Target, transcription elongation factor GreA from Mycoplasma pneumoniae: MELNKNYLTEEGLKQLEAELEHLIQVKRPAIIKLLQEARDQGDLSENADYDAAKAQQGEIETRIAEIQDILANVKLINESQTKKANKVTLGSTVEIYDYSSKTHEKYTIVGALEANPEEHRISNESPLAHAIYGRLVDDECDVVGIEVPYRVKIVKIINW

Starting design, a 77-residue minibinder: GGLTEAQREEKARLRKEISFYQVYLMYLEMAMDALKKAIKKSKGKRKKAAQKRHDELAAKHKEALAGMNKRKELLAQ

In silico complex, binder last:
Amino acid sequence: MELNKNYLTEEGLKQLEAELEHLIQVKRPAIIKLLQEARDQGDLSENADYDAAKAQQGEIETRIAEIQDILANVKLINESQTKKANKVTLGSTVEIYDYSSKTHEKYTIVGALEANPEEHRISNESPLAHAIYGRLVDDECDVVGIEVPYRVKIVKIINW
Amino acid sequence: GGLTEAQREEKARLRKEISFYQVYLMYLEMAMDALKKAIKKSKGKRKKAAQKRHDELAAKHKEALAGMNKRKELLAQ
Repeated sequence: MELNKNYLTEEGLKQLEAELEHLIQVKRPAIIKLLQEARDQGDLSENADYDAAKAQQGEIETRIAEIQDILANVKLINESQTKKANKVTLGSTVEIYDYSSKTHEKYTIVGALEANPEEHRISNESPLAHAIYGRLVDDECDVVGIEVPYRVKIVKIINW
Repeated sequence: GGLTEAQREEKARLRKEISFYQVYLMYLEMAMDALKKAIKKSKGKRKKAAQKRHDELAAKHKEALAGMNKRKELLAQ
């Protein structure tokens, strides 16, 4: 046992990856949506349910950071487990053809707080990510929920 | 006014980029607010972890806001 490695069974690794995906794809969006809806209603003072939800949000973010740190130190097991999916998933790099700009563009889909638009790492909650998530190469998708909707075609999917 | 095809394509690209920043900024702001409350209610190691996470998100927020505003300025041209 040396250095900064975390030794995990194959089963343990799969459980952490599944937990991380669930936190990023399900729990984080759900709690943020709840809090946003409460904020849009404008009366948040002295609301115990709202305060509890904000505390839960903090716990979710802490747990995500913990799992990411554990996984960053598990090197050799991970490379053989992430292919097979031929659809857009969290972590996919996707090449699209955008019919409105007539360009081929590449994006990597990441969690909402791990985004970096400057580096083409887009949030799984973005309109584009919602349109292409779970889709296959050659699917055409309408990107909606933005000022000027547009259409894209999935050209290539790289699942790591 | 008549926009050229190149100008229309550039505006479409800018709008798409702005939308990526808008979504990212929204989530950063909500997470930072939640972390501020967690910081007030926690002690020791938990408080330090929450403060560190908040400061990381705040730095990302500053950069993302600048990136979005740059693109909004270009779009207005």

The binder's first helix lies across a largely nonpolar target patch formed by Y107, P117, I122 and L128, with the target's acidic D98, E105, E118 and E125 nearby. All structures and binding effects here are computed, not measured. Each mutant is compared with the reference, the best design so far.

## Mutant 1

The swap is A to H at position 34, where alanine touches target Q57. Predicted affinity improves slightly, and this becomes the reference. Histidine finds no steady partner, the pose shifts, and contacts with target I32 disappear, so the contacts leave the gain unexplained.

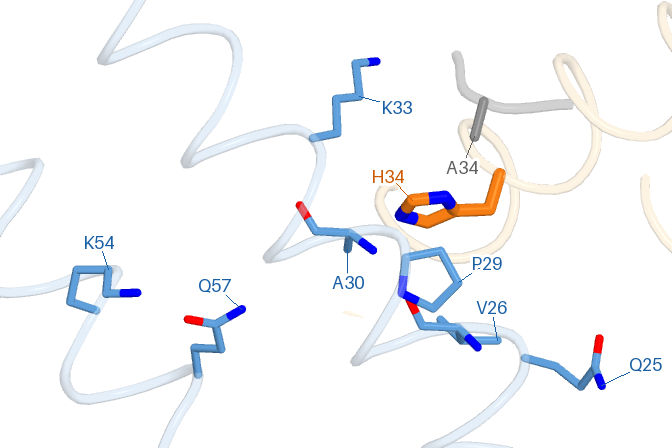
A to H at position 34 (old side chain gray, new orange), with target residues including K54 and Q57 in blue. Throughout, dashed lines are the polar contacts of just the one model drawn; the text counts only contacts that most of the models share.

## Mutant 2

T to S at position 4 alters a loop residue with no lasting target contact. The mutant is predicted to associate about as readily as the reference, which stays. Serine is likewise unengaged.

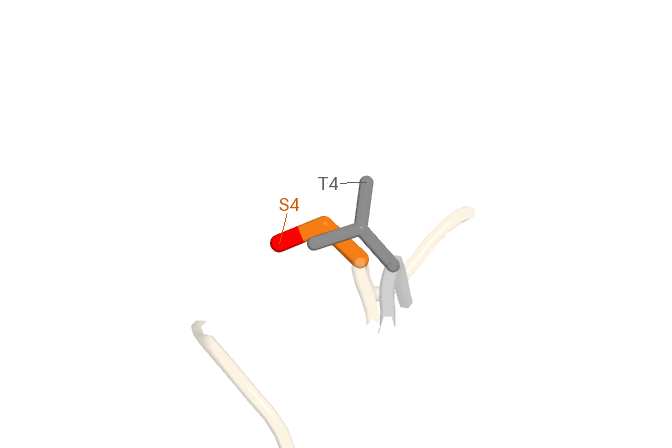
T to S at position 4, with no target residue nearby.

## Mutant 3

R to N at position 71 replaces a second-helix arginine that forms a salt bridge with target E118. The modelled grip is far weaker, and no reliable pose emerges. Short, neutral asparagine presumably cannot replace the charge pair.

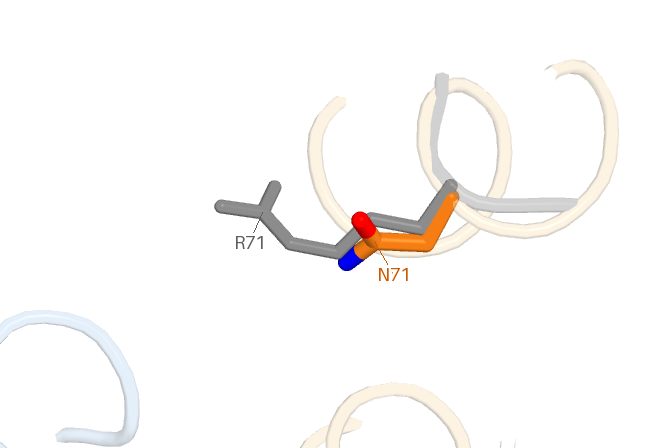
R to N at position 71, overlaid, with no target residue nearby.

## Mutant 4

V to I at position 23 enlarges a side chain resting on target S126. Computed affinity declines, and the binder's placement becomes uncertain. There may be no room for the extra carbon.

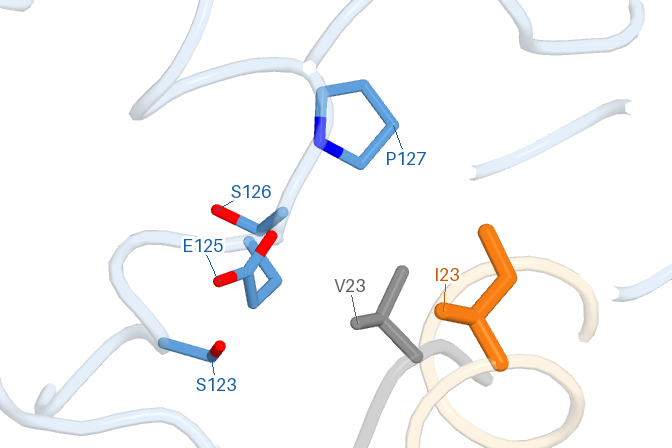
V to I at position 23, with target S123, E125, S126 and P127.

## Mutant 5

Y to F at position 24 removes the hydroxyl from a tyrosine that touches target A115 and P117 and hydrogen bonds to the A115 backbone. Predicted association is about the same, and the reference stands. Phenylalanine contacts target L113, A115 and P117, suggesting that the hydrogen bond is dispensable.

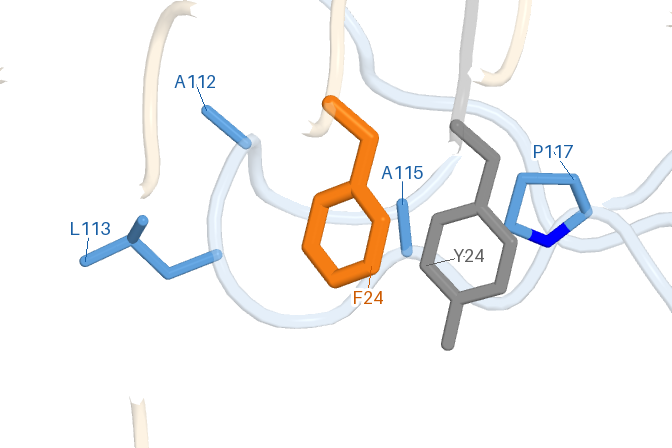
Y to F at position 24, with target L113, A115 and P117.

## Mutant 6

Y to H at position 27 changes a ring lying against target A112 and E125. The binder is expected to grip about as firmly, so tyrosine stays. In a shifted pose, histidine keeps those partners and hydrogen bonds to E125, perhaps offsetting a hydrogen bond lost by binder Y24.

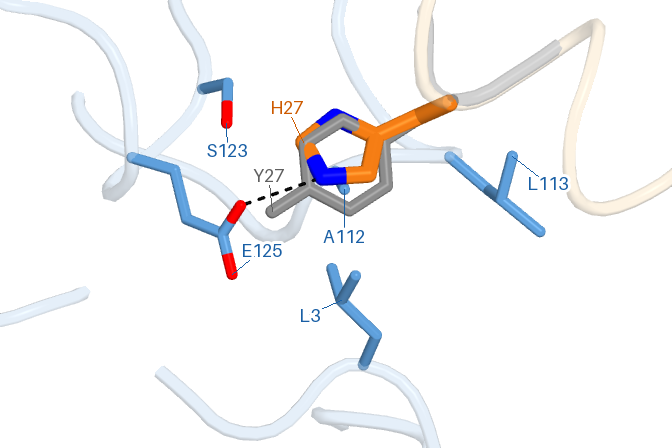
Y to H at position 27, overlaid, with target A112 and E125.

## Mutant 7

K to R at position 16 replaces a lysine that touches target Y150 and forms salt bridges with target D98 and E105. Predicted affinity declines. Arginine keeps these partners and adds hydrogen bonds to target S100 and S101, but the pose shifts. Accommodating its broad charged tip may cost more than those bonds return.

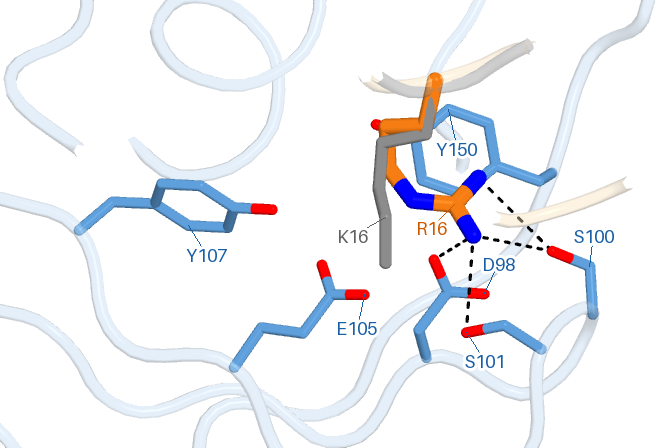
K to R at position 16, overlaid, with target D98, E105 and Y150.

## Mutant 8

H to V at position 34 replaces the unpartnered histidine. The modelled mutant associates about as readily, and the reference is unchanged. Valine touches target Q57, as alanine did, but that contact apparently offers no net advantage.

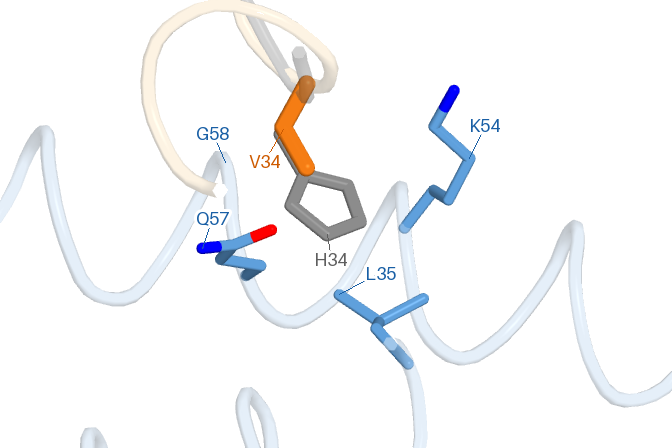
H to V at position 34, overlaid, with target K54 and Q57.

## Mutant 9

V to A at position 23 trims the side chain that meets target S126. The predicted grip is far weaker, with no dependable pose. Alanine probably leaves empty the space that valine fills.

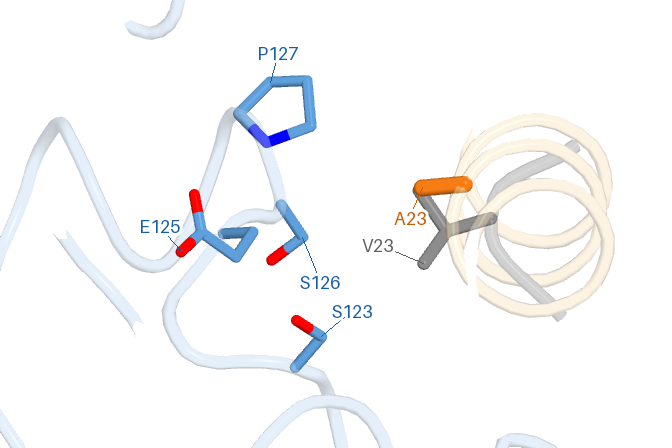
V to A at position 23, with target E125, S126 and P127.

## Mutant 10

H to L at position 34 puts leucine where histidine has no steady contact. Computed affinity declines. Leucine reaches target T62, while binder Y27 loses target E125. The new contact may come at the expense of better packing elsewhere.

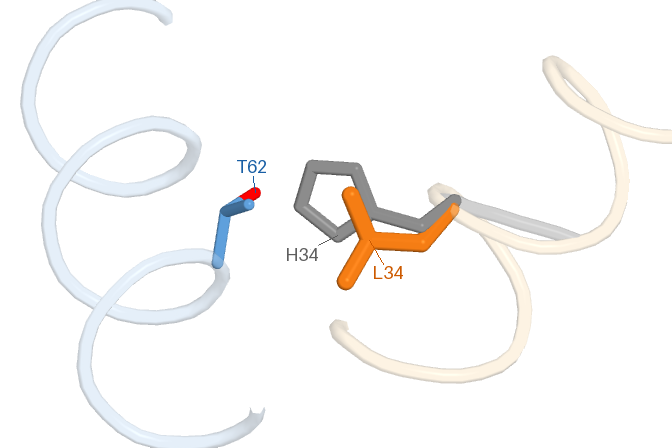
H to L at position 34, overlaid, with target T62.

## Mutant 11

Y to L at position 24 removes the ring lying on target A115 and P117, along with its hydrogen bond. The mutant is predicted to associate more readily and becomes the reference. Leucine still touches A115, and as the pose shifts, binder L28 meets target L113 and binder K60 hydrogen bonds to the target backbone at L113 and A115. Since phenylalanine made little difference, shedding the ring probably lets the helices settle better.

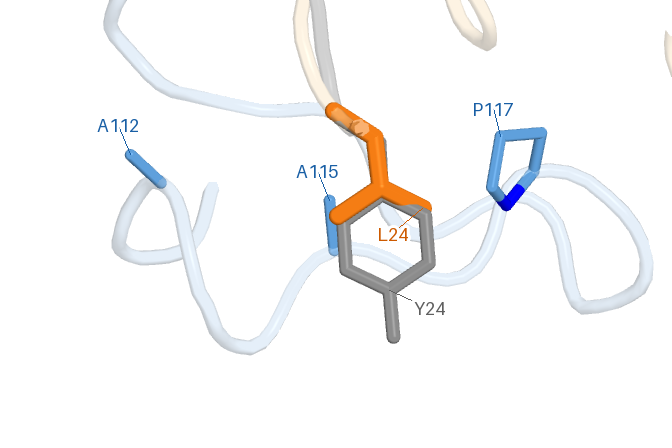
Y to L at position 24, overlaid, with target A112, A115 and P117.

## Mutant 12

K to I at position 16 replaces the lysine that pairs with target D98 and E105 and leans on target Y150. The modelled grip is firmer, making this the reference. Isoleucine keeps only the Y150 contact. Exposed salt bridges often barely repay the cost of displacing water, which may explain why a compact nonpolar residue outperforms both lysine and arginine.

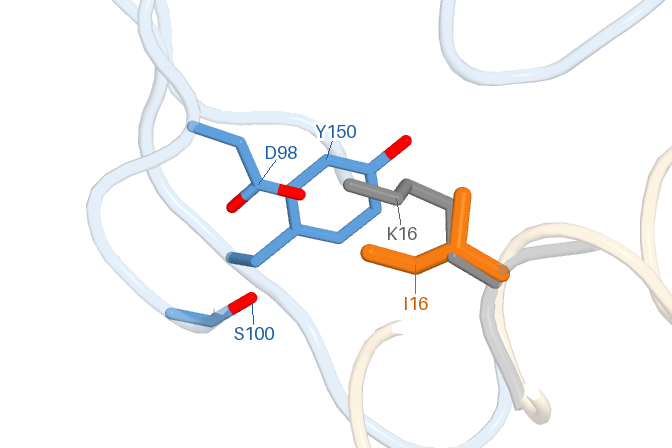
K to I at position 16, overlaid, with target D98, S100 and Y150.

## Mutant 13

F to W at position 20 enlarges the ring seated among target Y107, P117, I122 and L128. Predicted affinity falls sharply, and the binder cannot be placed reliably. The pocket likely fits phenylalanine too closely to admit tryptophan.

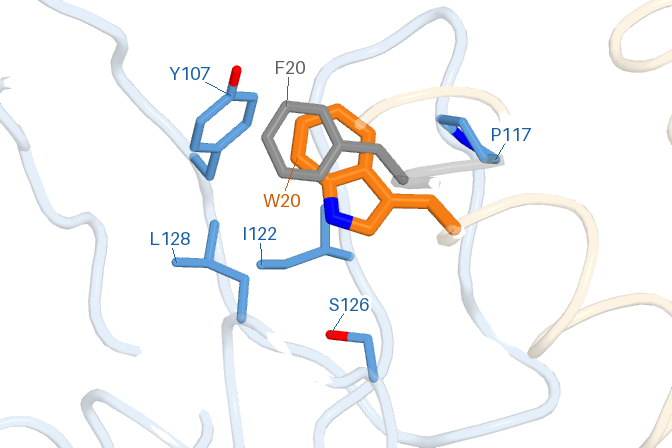
F to W at position 20, with target Y107, P117, I122 and L128.

## Mutant 14

E to Q at position 5 neutralizes a glutamate that forms a salt bridge with target K102. Computed association is about the same, and the reference stays. Glutamine only grazes K102, suggesting that this peripheral bridge contributes little.

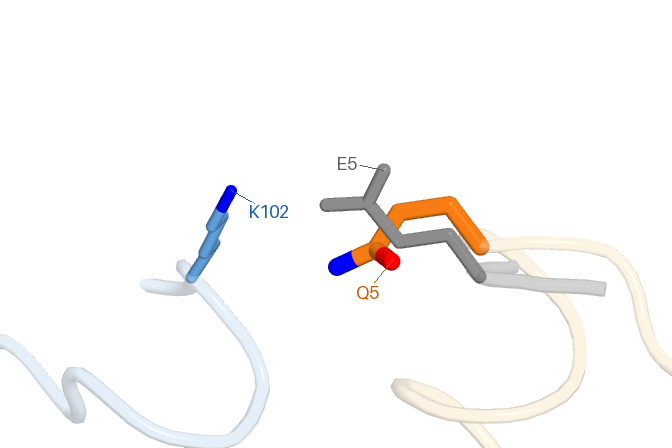
E to Q at position 5, overlaid, with target K102.

## Mutant 15

A to F at position 38 adds bulk where alanine has no regular target partner. The predicted grip is probably weaker, and alanine is retained. Phenylalanine finds no steady partner either, and the packing gained elsewhere does not explain a decline.

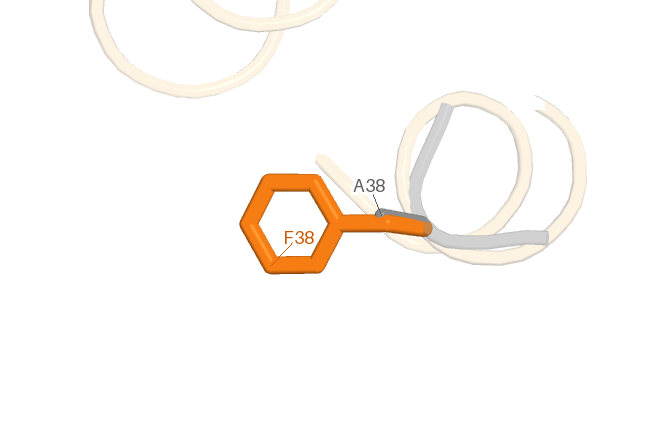
A to F at position 38, overlaid, with no target residue nearby.

## Mutant 16

V to N at position 23 replaces a valine now touching target E125 and S126. Modelled affinity declines. Asparagine keeps the S126 contact and hydrogen bonds to the E125 backbone, but that may not repay burying a polar group. Together with isoleucine and alanine, it suggests that both size and nonpolar character matter here.

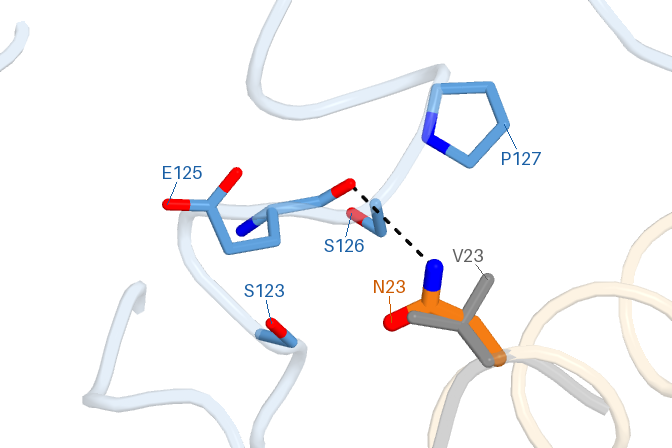
V to N at position 23, with target E125, S126 and P127.

## Mutant 17

Y to H at position 21 changes a ring that rests on target P117 and E118 and hydrogen bonds to the latter. The mutant is expected to associate about as readily, leaving the reference in place. Histidine preserves the P117 contact and the hydrogen bond, which probably makes it an adequate substitute.

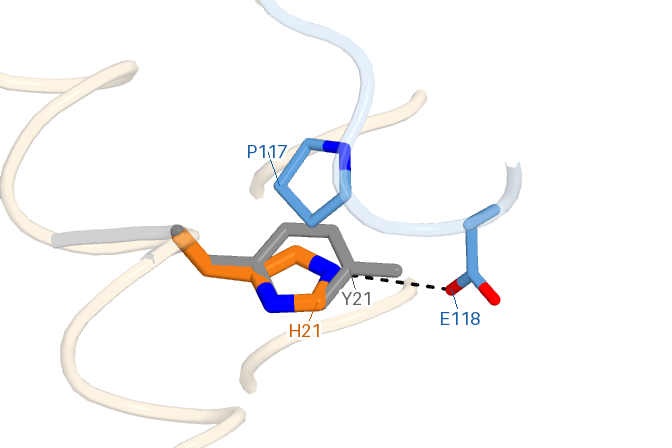
Y to H at position 21, with target P117 and E118.

## The resulting design

The best design overall is mutant 12: GGLTEAQREEKARLRIEISFYQVLLMYLEMAMDHLKKAIKKSKGKRKKAAQKRHDELAAKHKEALAGMNKRKELLAQ

It carries A to H at position 34, Y to L at position 24 and K to I at position 16. Its predicted binding is far better than that of the starting design, and its interface is modelled with moderate confidence.

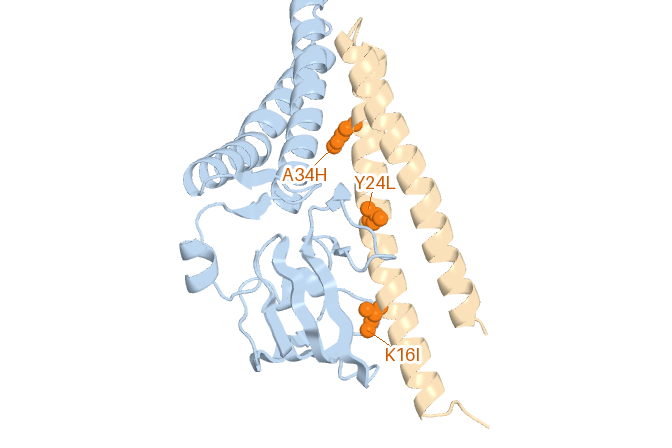
The whole final complex, with the target pale blue, the binder pale orange and the changed side chains as orange spheres.

## What this target wants

The predictions favor closely fitted nonpolar side chains along the binder's first helix: phenylalanine at 20 in the pocket around target I122, valine at 23 against target S126, isoleucine at 16 on target Y150, and leucine at 24 on target A115. From the second helix, they favor R71 paired with target E118, and a pose in which binder K60 reaches the target backbone. Binder positions 21 and 27 accept either tyrosine or histidine, position 34 does as well with valine as with histidine, and positions 4 and 5 tolerate the conservative swaps tried.

The binder swaps that the predictions disfavor most are tryptophan at 20, alanine at 23 and asparagine at 71. They also weigh against isoleucine or asparagine at 23, arginine at 16, leucine at 34 and probably phenylalanine at 38. On this surface, a well-fitting shape appears to count for more than an added hydrogen bond.